User: The target is replication initiator protein A from Leuconostoc, possibly a single domain: MERISLKQVETSERFYRVPKALLLNPFYKCLKPEAKLAYSLLRNRFNLSISNEWIDSKGDVYLYYPNEKLAHDLNVGKDKVIRIKKELHEYGLLEE

The starting nanobody is: QVQLQESGGGLVQPGGSLRLSCAASGSISSNFIMGWYRQAPGKQREQVATISSAGVIGYADSVKGRFTISRDNAKNTVYLQMNSLKPEDTAVYYCNAFRLGGGFDEEDSWGQGTQVTVSS

Here is the predicted structure of the unmutated complex.
């Protein structure tokens, strides 16, 4: 196993935050790693939506993350994105 | 805030059955995972069973096949049917409601607990 030396020059926006509960709460044990990653991408995009005032005519914050974009960002097929979003909904992590 | 009220604990003989109920009120919604944890004297609190509103269930290995969790979404109530009870099931049982909130915050609510005692 090779050693990895991590030298940080900047700390801003080099990471996507993963909620600790997805890794530590036993309820999420069977949630697939791809779904955990997908949730983390969606959640970071949702926070960006609030910051950029992506607000509909009712004053509700909306999230625009098309299946094609999520498929590209995760390097998976579109059918898998659909299954990932369904799994997230079943675990109470996504309401669309 | 979510408020949780447990009921159904008590004293039973080994091999007996009990049914716990937990009613949620306040700011409860369908994206909360609900469930039961237990704590025996001198031990850490452990997960017993959890259930999402979509019916995703998790059981601790020690109760699998003996305990059944169910959920009535319309009443915001979760039930734990405990069969074939053993003395090692003796504990205070706590209802829990959990969700990941906005801004990476966690929302975690607990009931006061109900005592289950299985006599030897």
């Amino acid at each position: 196993m090779e050693r990895i030396s991590l030298k940080q020059v900047e700390t801003s926006e080099r990471f996507y935050r993963v909620p600790k509960a997805l890794l530590l709460n036993p309820f999420y044990k069977c949630l697939k790693p791809e779904a955990k990653l997908a949730y983390s991408l969606l959640r970071n995009r949702f926070n960006l939506s609030i910051s950029n005032e992506w607000i509909d005519s009712k004053g509700d914050v909306y999230l625009y993350y098309p299946n094609e974009k999520l498929a590209h960002d995760l390097n998976v097929g579109k059918d898998k994105v659909i299954r990932i979003k369904k799994e997230l909904h079943e675990y109470g992590l996504l309401e669309e | 805030q979510v408020q949780l009220q447990e009921s159904g604990g008590g004293l039973v003989q080994p091999g007996g059955s009990l049914r716990l109920s937990c009613a949620a009120s306040g700011s409860i919604s369908s994206n909360f995972i609900m469930g039961w944890y237990r704590q025996a004297p001198g031990k850490q609190r452990e997960q017993v069973a959890t259930i999402s509103s979509a019916g995703v269930i998790g059981y601790a290995d020690s109760v699998k096949g003996r305990f059944t969790i169910s959920r009535d979404n319309a009443k915001n109530t979760v039930y734990l049917q405990m069969n074939s009870l053993k003395p090692e099931d003796t504990a205070v049982y706590y209802c829990n409601a959990f969700r990941l909130g906005g801004g990476f915050d966690e929302e975690d609510s607990w009931g006061q607990g109900t005592q289950v005692t299985v006599s030897s």

Reply: All structures and binding outcomes here are predictions, with no experiments behind them.

User: Numbering each chain sequentially, what does the nanobody substitution D105->K do?

Reply: D105, in CDR3, only grazes target R43. Computed binding holds steady, so the starting design remains the reference. Lysine also just brushes R43, probably too lightly for the charge reversal to matter.

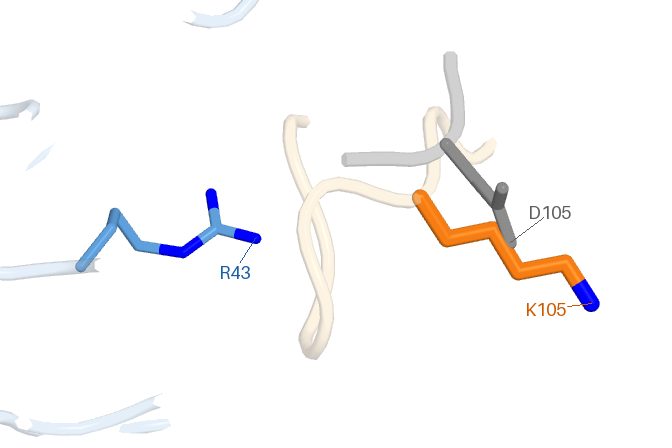
D105->K beside target R43, with the old side chain gray, the new one orange and the target blue. Throughout, dashed lines are the polar contacts of just the one model drawn; the text counts only contacts that most of the models share.

User: What about F98->I?

Reply: F98, in CDR3, rests against target A21 and Y28. The predicted effect is negative. No reliable pose emerges, but isoleucine may lack the ring's reach and flat surface.

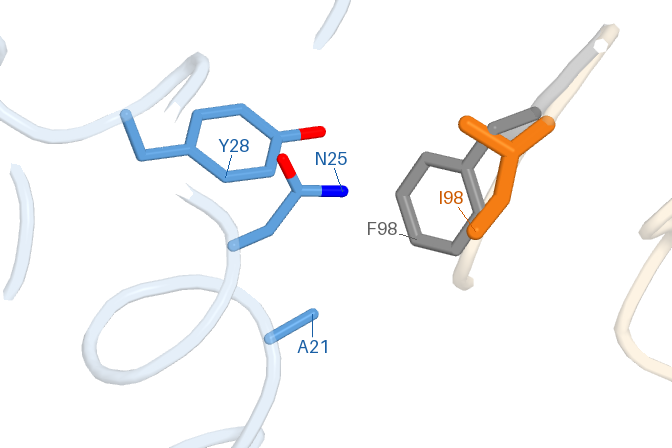
F98->I overlaid on the earlier pose, near target A21, N25 and Y28.

User: And S52->F?

Reply: S52, in CDR2, hydrogen-bonds to the backbone of target E90. Computed binding goes down sharply, leaving the pose uncertain. Phenylalanine cannot make that bond and probably crowds the site.

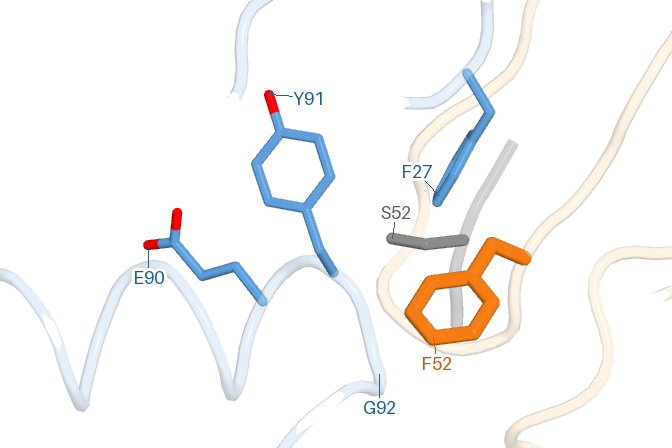
S52->F with target F27, E90, Y91 and G92.

User: How does N31->L fare?

Reply: N31, in CDR1, skims target G92 and E95. Computed binding goes up, and this variant becomes the reference. Leucine settles against both residues, suggesting that a nonpolar side chain better covers the glycine backbone and the glutamate's carbon stem.

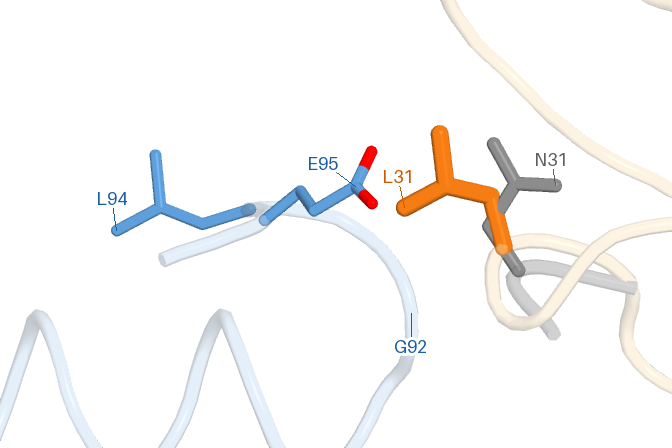
N31->L with target G92, L94 and E95.

User: What about S52->T together with L100->F?

Reply: S52 bonds to target E90's backbone, while L100, in CDR3, lies against target P19, L22 and L93. The predicted effect is strongly negative, with no dependable pose. Added bulk at either site could be responsible.

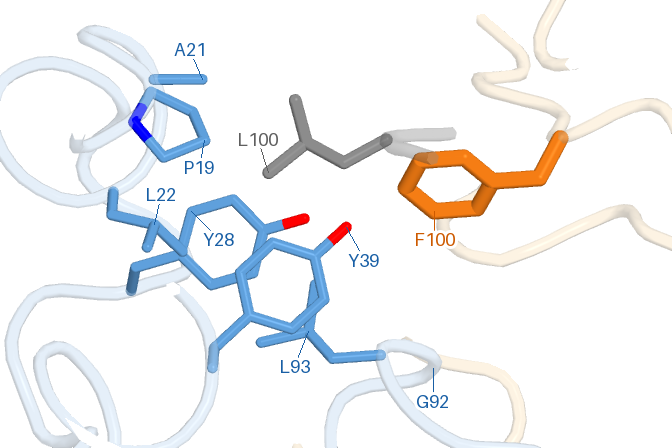
L100->F overlaid on the earlier pose, near target P19, L22, Y39 and L93.

User: What does F104->Y do?

Reply: In the reference, F104 of CDR3 scarcely reaches target R43. The predicted effect is positive, so Y104 joins L31 in the reference. Tyrosine lies against target R17, P19 and R43, and its polar-tipped ring may suit those arginines. Elsewhere, binder G102 gains a backbone hydrogen bond to R43, and binder F98 trades target A21 for N25 and F27.

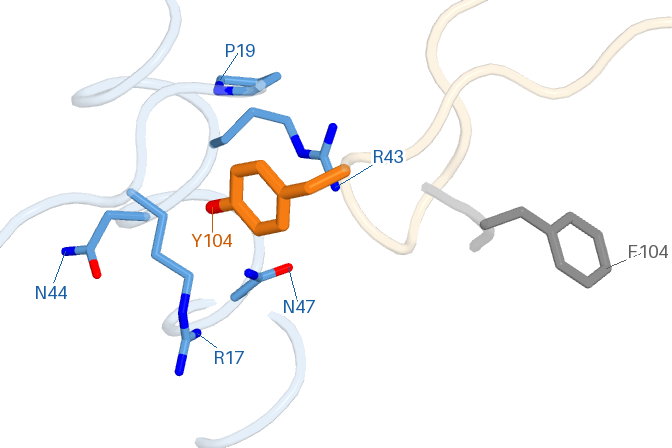
F104->Y near target R17, P19 and R43, with the old binder overlaid on the new pose.

User: And F32->W?

Reply: F32, in CDR1, has no lasting contact with the target. Computed binding is essentially unchanged, and the reference keeps F32. Tryptophan finds no partner either, which likely explains the indifference.

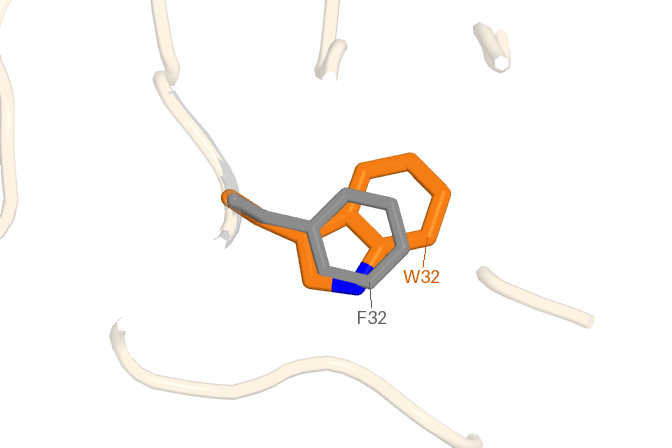
F32->W, with no target residue close enough to draw.

User: What happens with L100->F alone?

Reply: L100 now nestles among target P19, L22, Y39 and L93. Computed binding goes far down. The variant cannot be placed reliably; in this background, the largely hydrophobic patch may not accommodate a rigid ring.

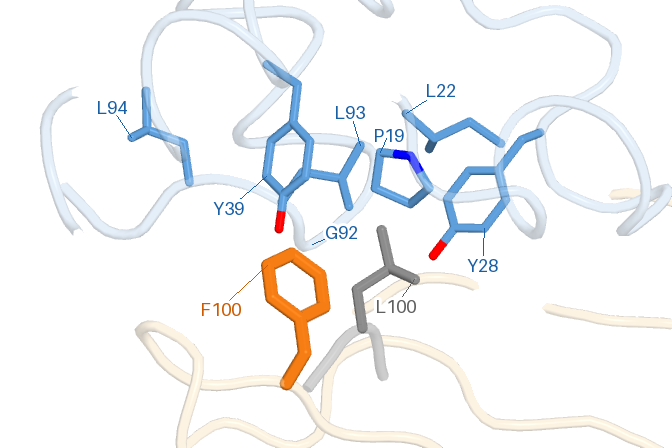
L100->F overlaid on the earlier pose, among target P19, L22, Y39 and L93.

User: How about I33->V with Y104->F?

Reply: I33, in CDR1, touches target F27, and Y104 meets target R17, P19 and R43. The predicted effect is neutral, so neither substitution is kept. Both new residues retain those partners, though binder L31 loses target E95. The contacts do not explain why undoing the earlier gain at 104 costs nothing in this pair.

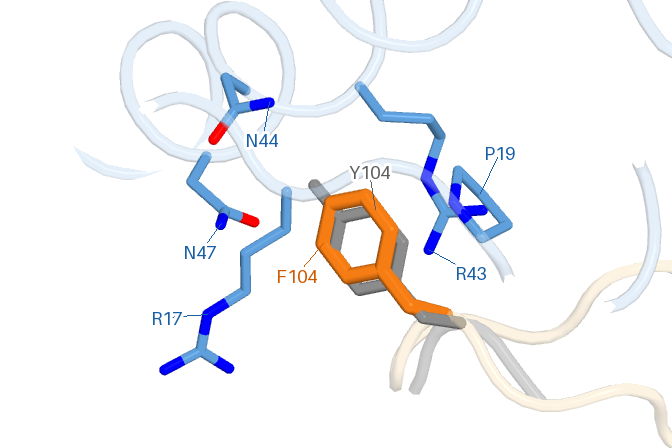
Y104->F with target R17, P19 and R43.

User: And G101->N?

Reply: G101, in CDR3, hydrogen-bonds through its backbone to target R43. Computed binding stays about level, and glycine remains. Asparagine only brushes R43, suggesting that this bond is dispensable.

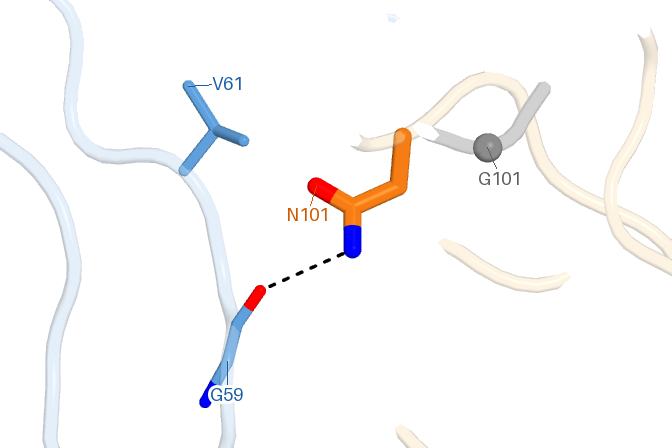
G101->N with target G59 and V61.

User: What about A54->N plus G101->E?

Reply: A54, in CDR2, leans on target E90, and G101 bonds to target R43. Together the substitutions have a large negative predicted effect, and no trustworthy pose results. Either small residue may occupy a spot unsuited to its larger, polar replacement.

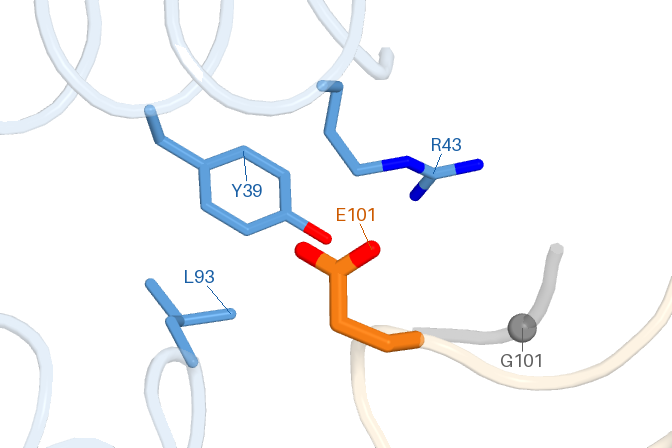
G101->E overlaid on the earlier pose, near target Y39, R43 and L93.

User: What does I33->Y do?

Reply: I33 sits against target F27. Computed binding goes down steeply. The pose is unresolved, but tyrosine is plausibly too large for the space beside that ring.

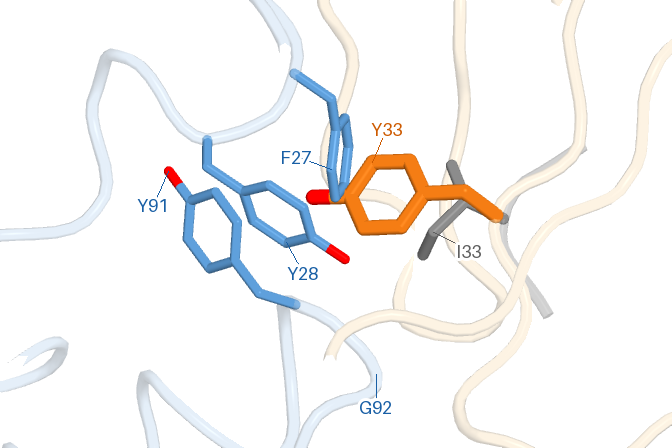
I33->Y overlaid on the earlier pose, near target F27, Y28 and Y91.

User: And G101->L?

Reply: G101 offers target R43 a backbone hydrogen bond. With leucine, computed binding goes down. That bond survives, but binder G102 loses its own to R43, and binder F98 shifts from target N25 and F27 back to A21. Since asparagine is tolerated, leucine's greasy bulk is a likelier cause than the loss of glycine itself.

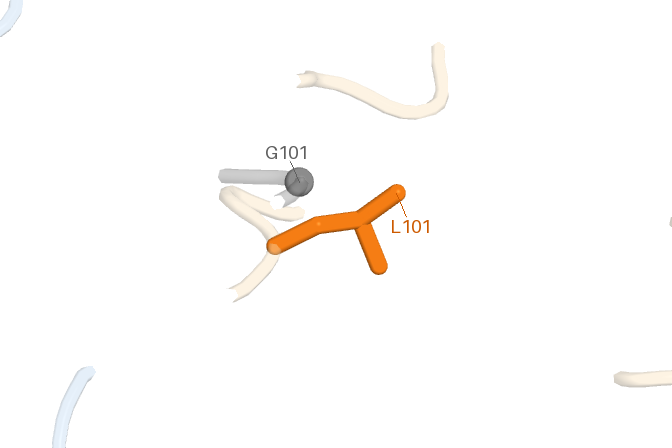
G101->L, with no target residue near enough to show.

User: What about G58->Y with L100->F?

Reply: G58, in CDR2, makes no consistent target contact, while L100 touches target P19, L22, Y39 and L93. Computed binding goes up, and both substitutions enter the reference.

Y58 covers target P26 and F27, natural partners for an aromatic ring. F100 keeps leucine's partners and adds target A21, Y28 and R43. Binder L31, I33 and S52 gain target L94, Y28 and Y91, respectively, while binder Q47 loses target P26 and binder F98 loses target N25 and F27. Because L100->F alone is strongly unfavorable, Y58 may support a seating in which F100 fits. No variant isolates G58->Y, however, so the credit belongs to the pair.

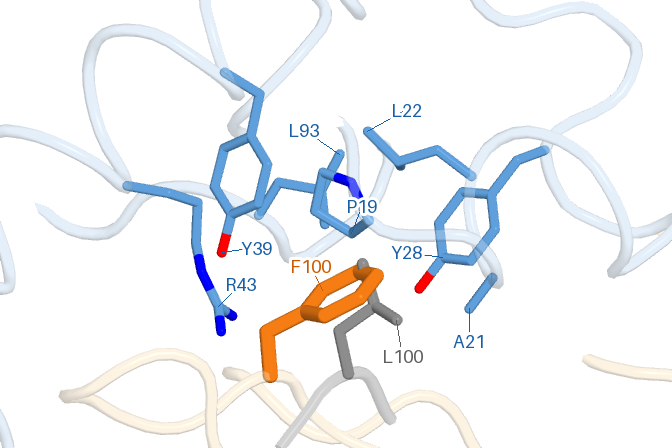
L100->F among target P19, A21, L22, Y28, Y39, R43 and L93.

User: How does I33->P fare?

Reply: I33 now touches both target F27 and Y28. The predicted effect is negative. Proline keeps only F27, and binder L31, F100 and Y104 lose target L94, R43 and N47, respectively. Binder F98 picks up target Y28 and binder E106 reaches target A21, apparently without making up the loss.

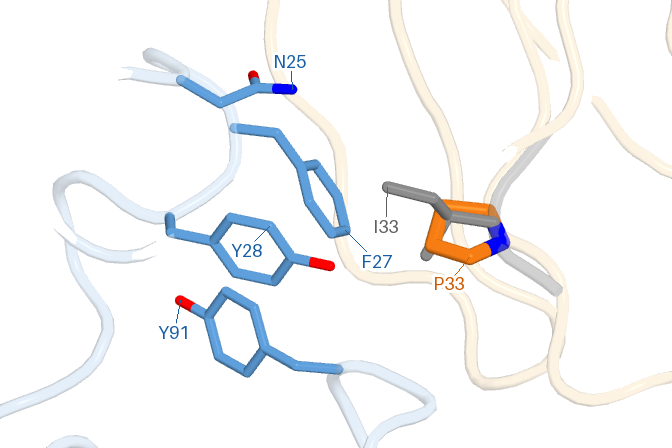
I33->P with target N25, F27, Y28 and Y91.

User: And I33->T?

Reply: This again replaces the isoleucine spanning target F27 and Y28. Computed binding goes down. Threonine holds only F27, although binder F98 gains Y28 and binder E106 hydrogen-bonds to target A21's backbone. A smaller, more polar side chain probably suits this aromatic patch less well.

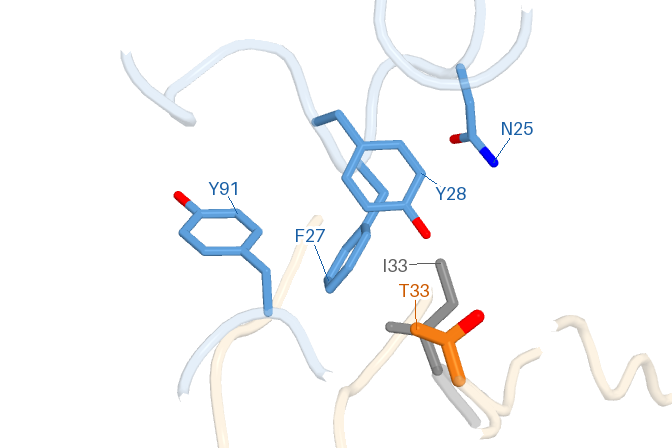
I33->T with target N25, F27, Y28 and Y91.

User: What does R99->K do?

Reply: R99, in CDR3, forms a salt bridge with target D60. Computed binding hardly moves, and arginine stays. Lysine merely skims target G59 and D60, so the bridge seems to contribute little.

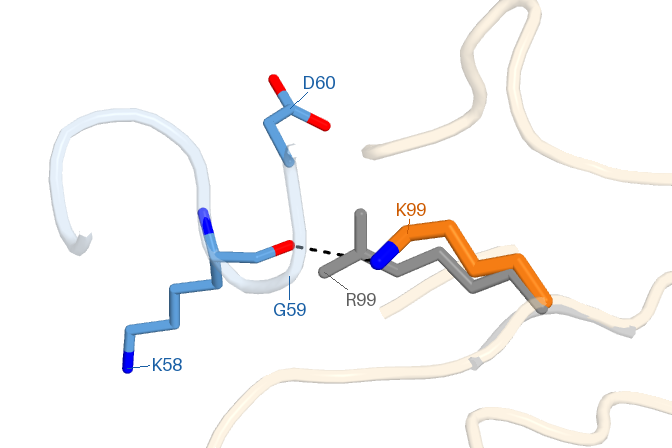
R99->K with target K58, G59 and D60.

User: How about V56->W with G101->E?

Reply: V56, in CDR2, tucks against target F27, E90 and Y91, while G101's backbone bonds to target R43. The predicted effect is heavily negative, without a credible pose. Tryptophan may overfill valine's niche, but G101->E also appears in another strongly unfavorable pair, and neither substitution is tested alone.

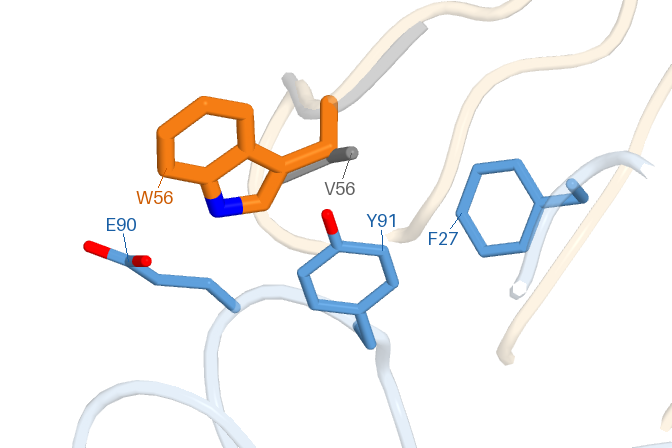
V56->W overlaid on the earlier pose, near target F27, E90 and Y91.

User: And G102->Y?

Reply: G102, in CDR3, has no stable target contact in the current reference. The predicted effect is neutral, so glycine is retained. Tyrosine reaches target F46 and I50, and the contacts leave unexplained why this brings no gain.

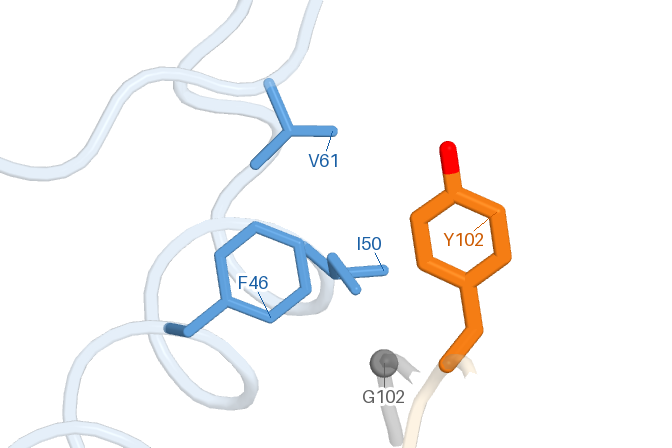
G102->Y with target F46, I50 and V61.

User: Which design comes out best overall?

Reply: It carries N31->L, G58->Y, L100->F and F104->Y: QVQLQESGGGLVQPGGSLRLSCAASGSISSLFIMGWYRQAPGKQREQVATISSAGVIYYADSVKGRFTISRDNAKNTVYLQMNSLKPEDTAVYYCNAFRFGGGYDEEDSWGQGTQVTVSS

Its computed binding is far above the starting design's, and its interface is predicted with moderate confidence.

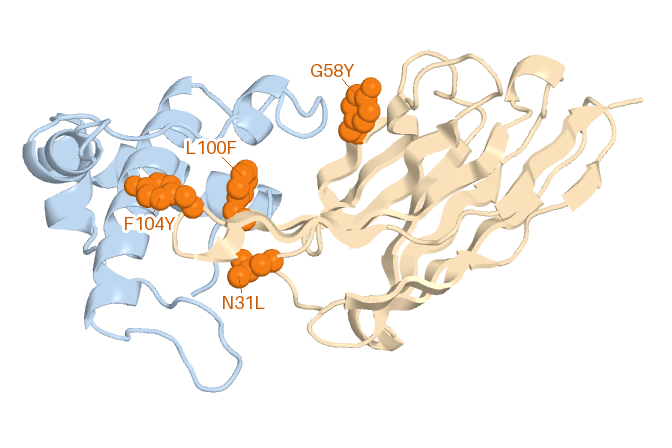
The final complex, with the target pale blue, the binder pale orange and the changed side chains as orange spheres.

User: What does this target want from a binder?

Reply: The predictions favor nonpolar and aromatic side chains of the right size. Binder F100 fills the patch around target P19, L22, Y39 and L93, but is favored only alongside binder Y58, which covers target P26 and F27. Leucine suits binder position 31, beside target L94 and E95, and a branched aliphatic residue suits 33, against target F27 and Y28. Aromatic rings are favored at binder 98, near target A21, and at 104, where tyrosine meets target R17 and R43 and hydrogen-bonds to N47.

Around target E90 and Y91, the predictions favor keeping the binder's small S52, A54 and V56, though the evidence for the latter two comes only from paired substitutions. In the binder, they argue against phenylalanine at 52, isoleucine at 98, tyrosine, proline or threonine at 33, and leucine or possibly glutamate at 101.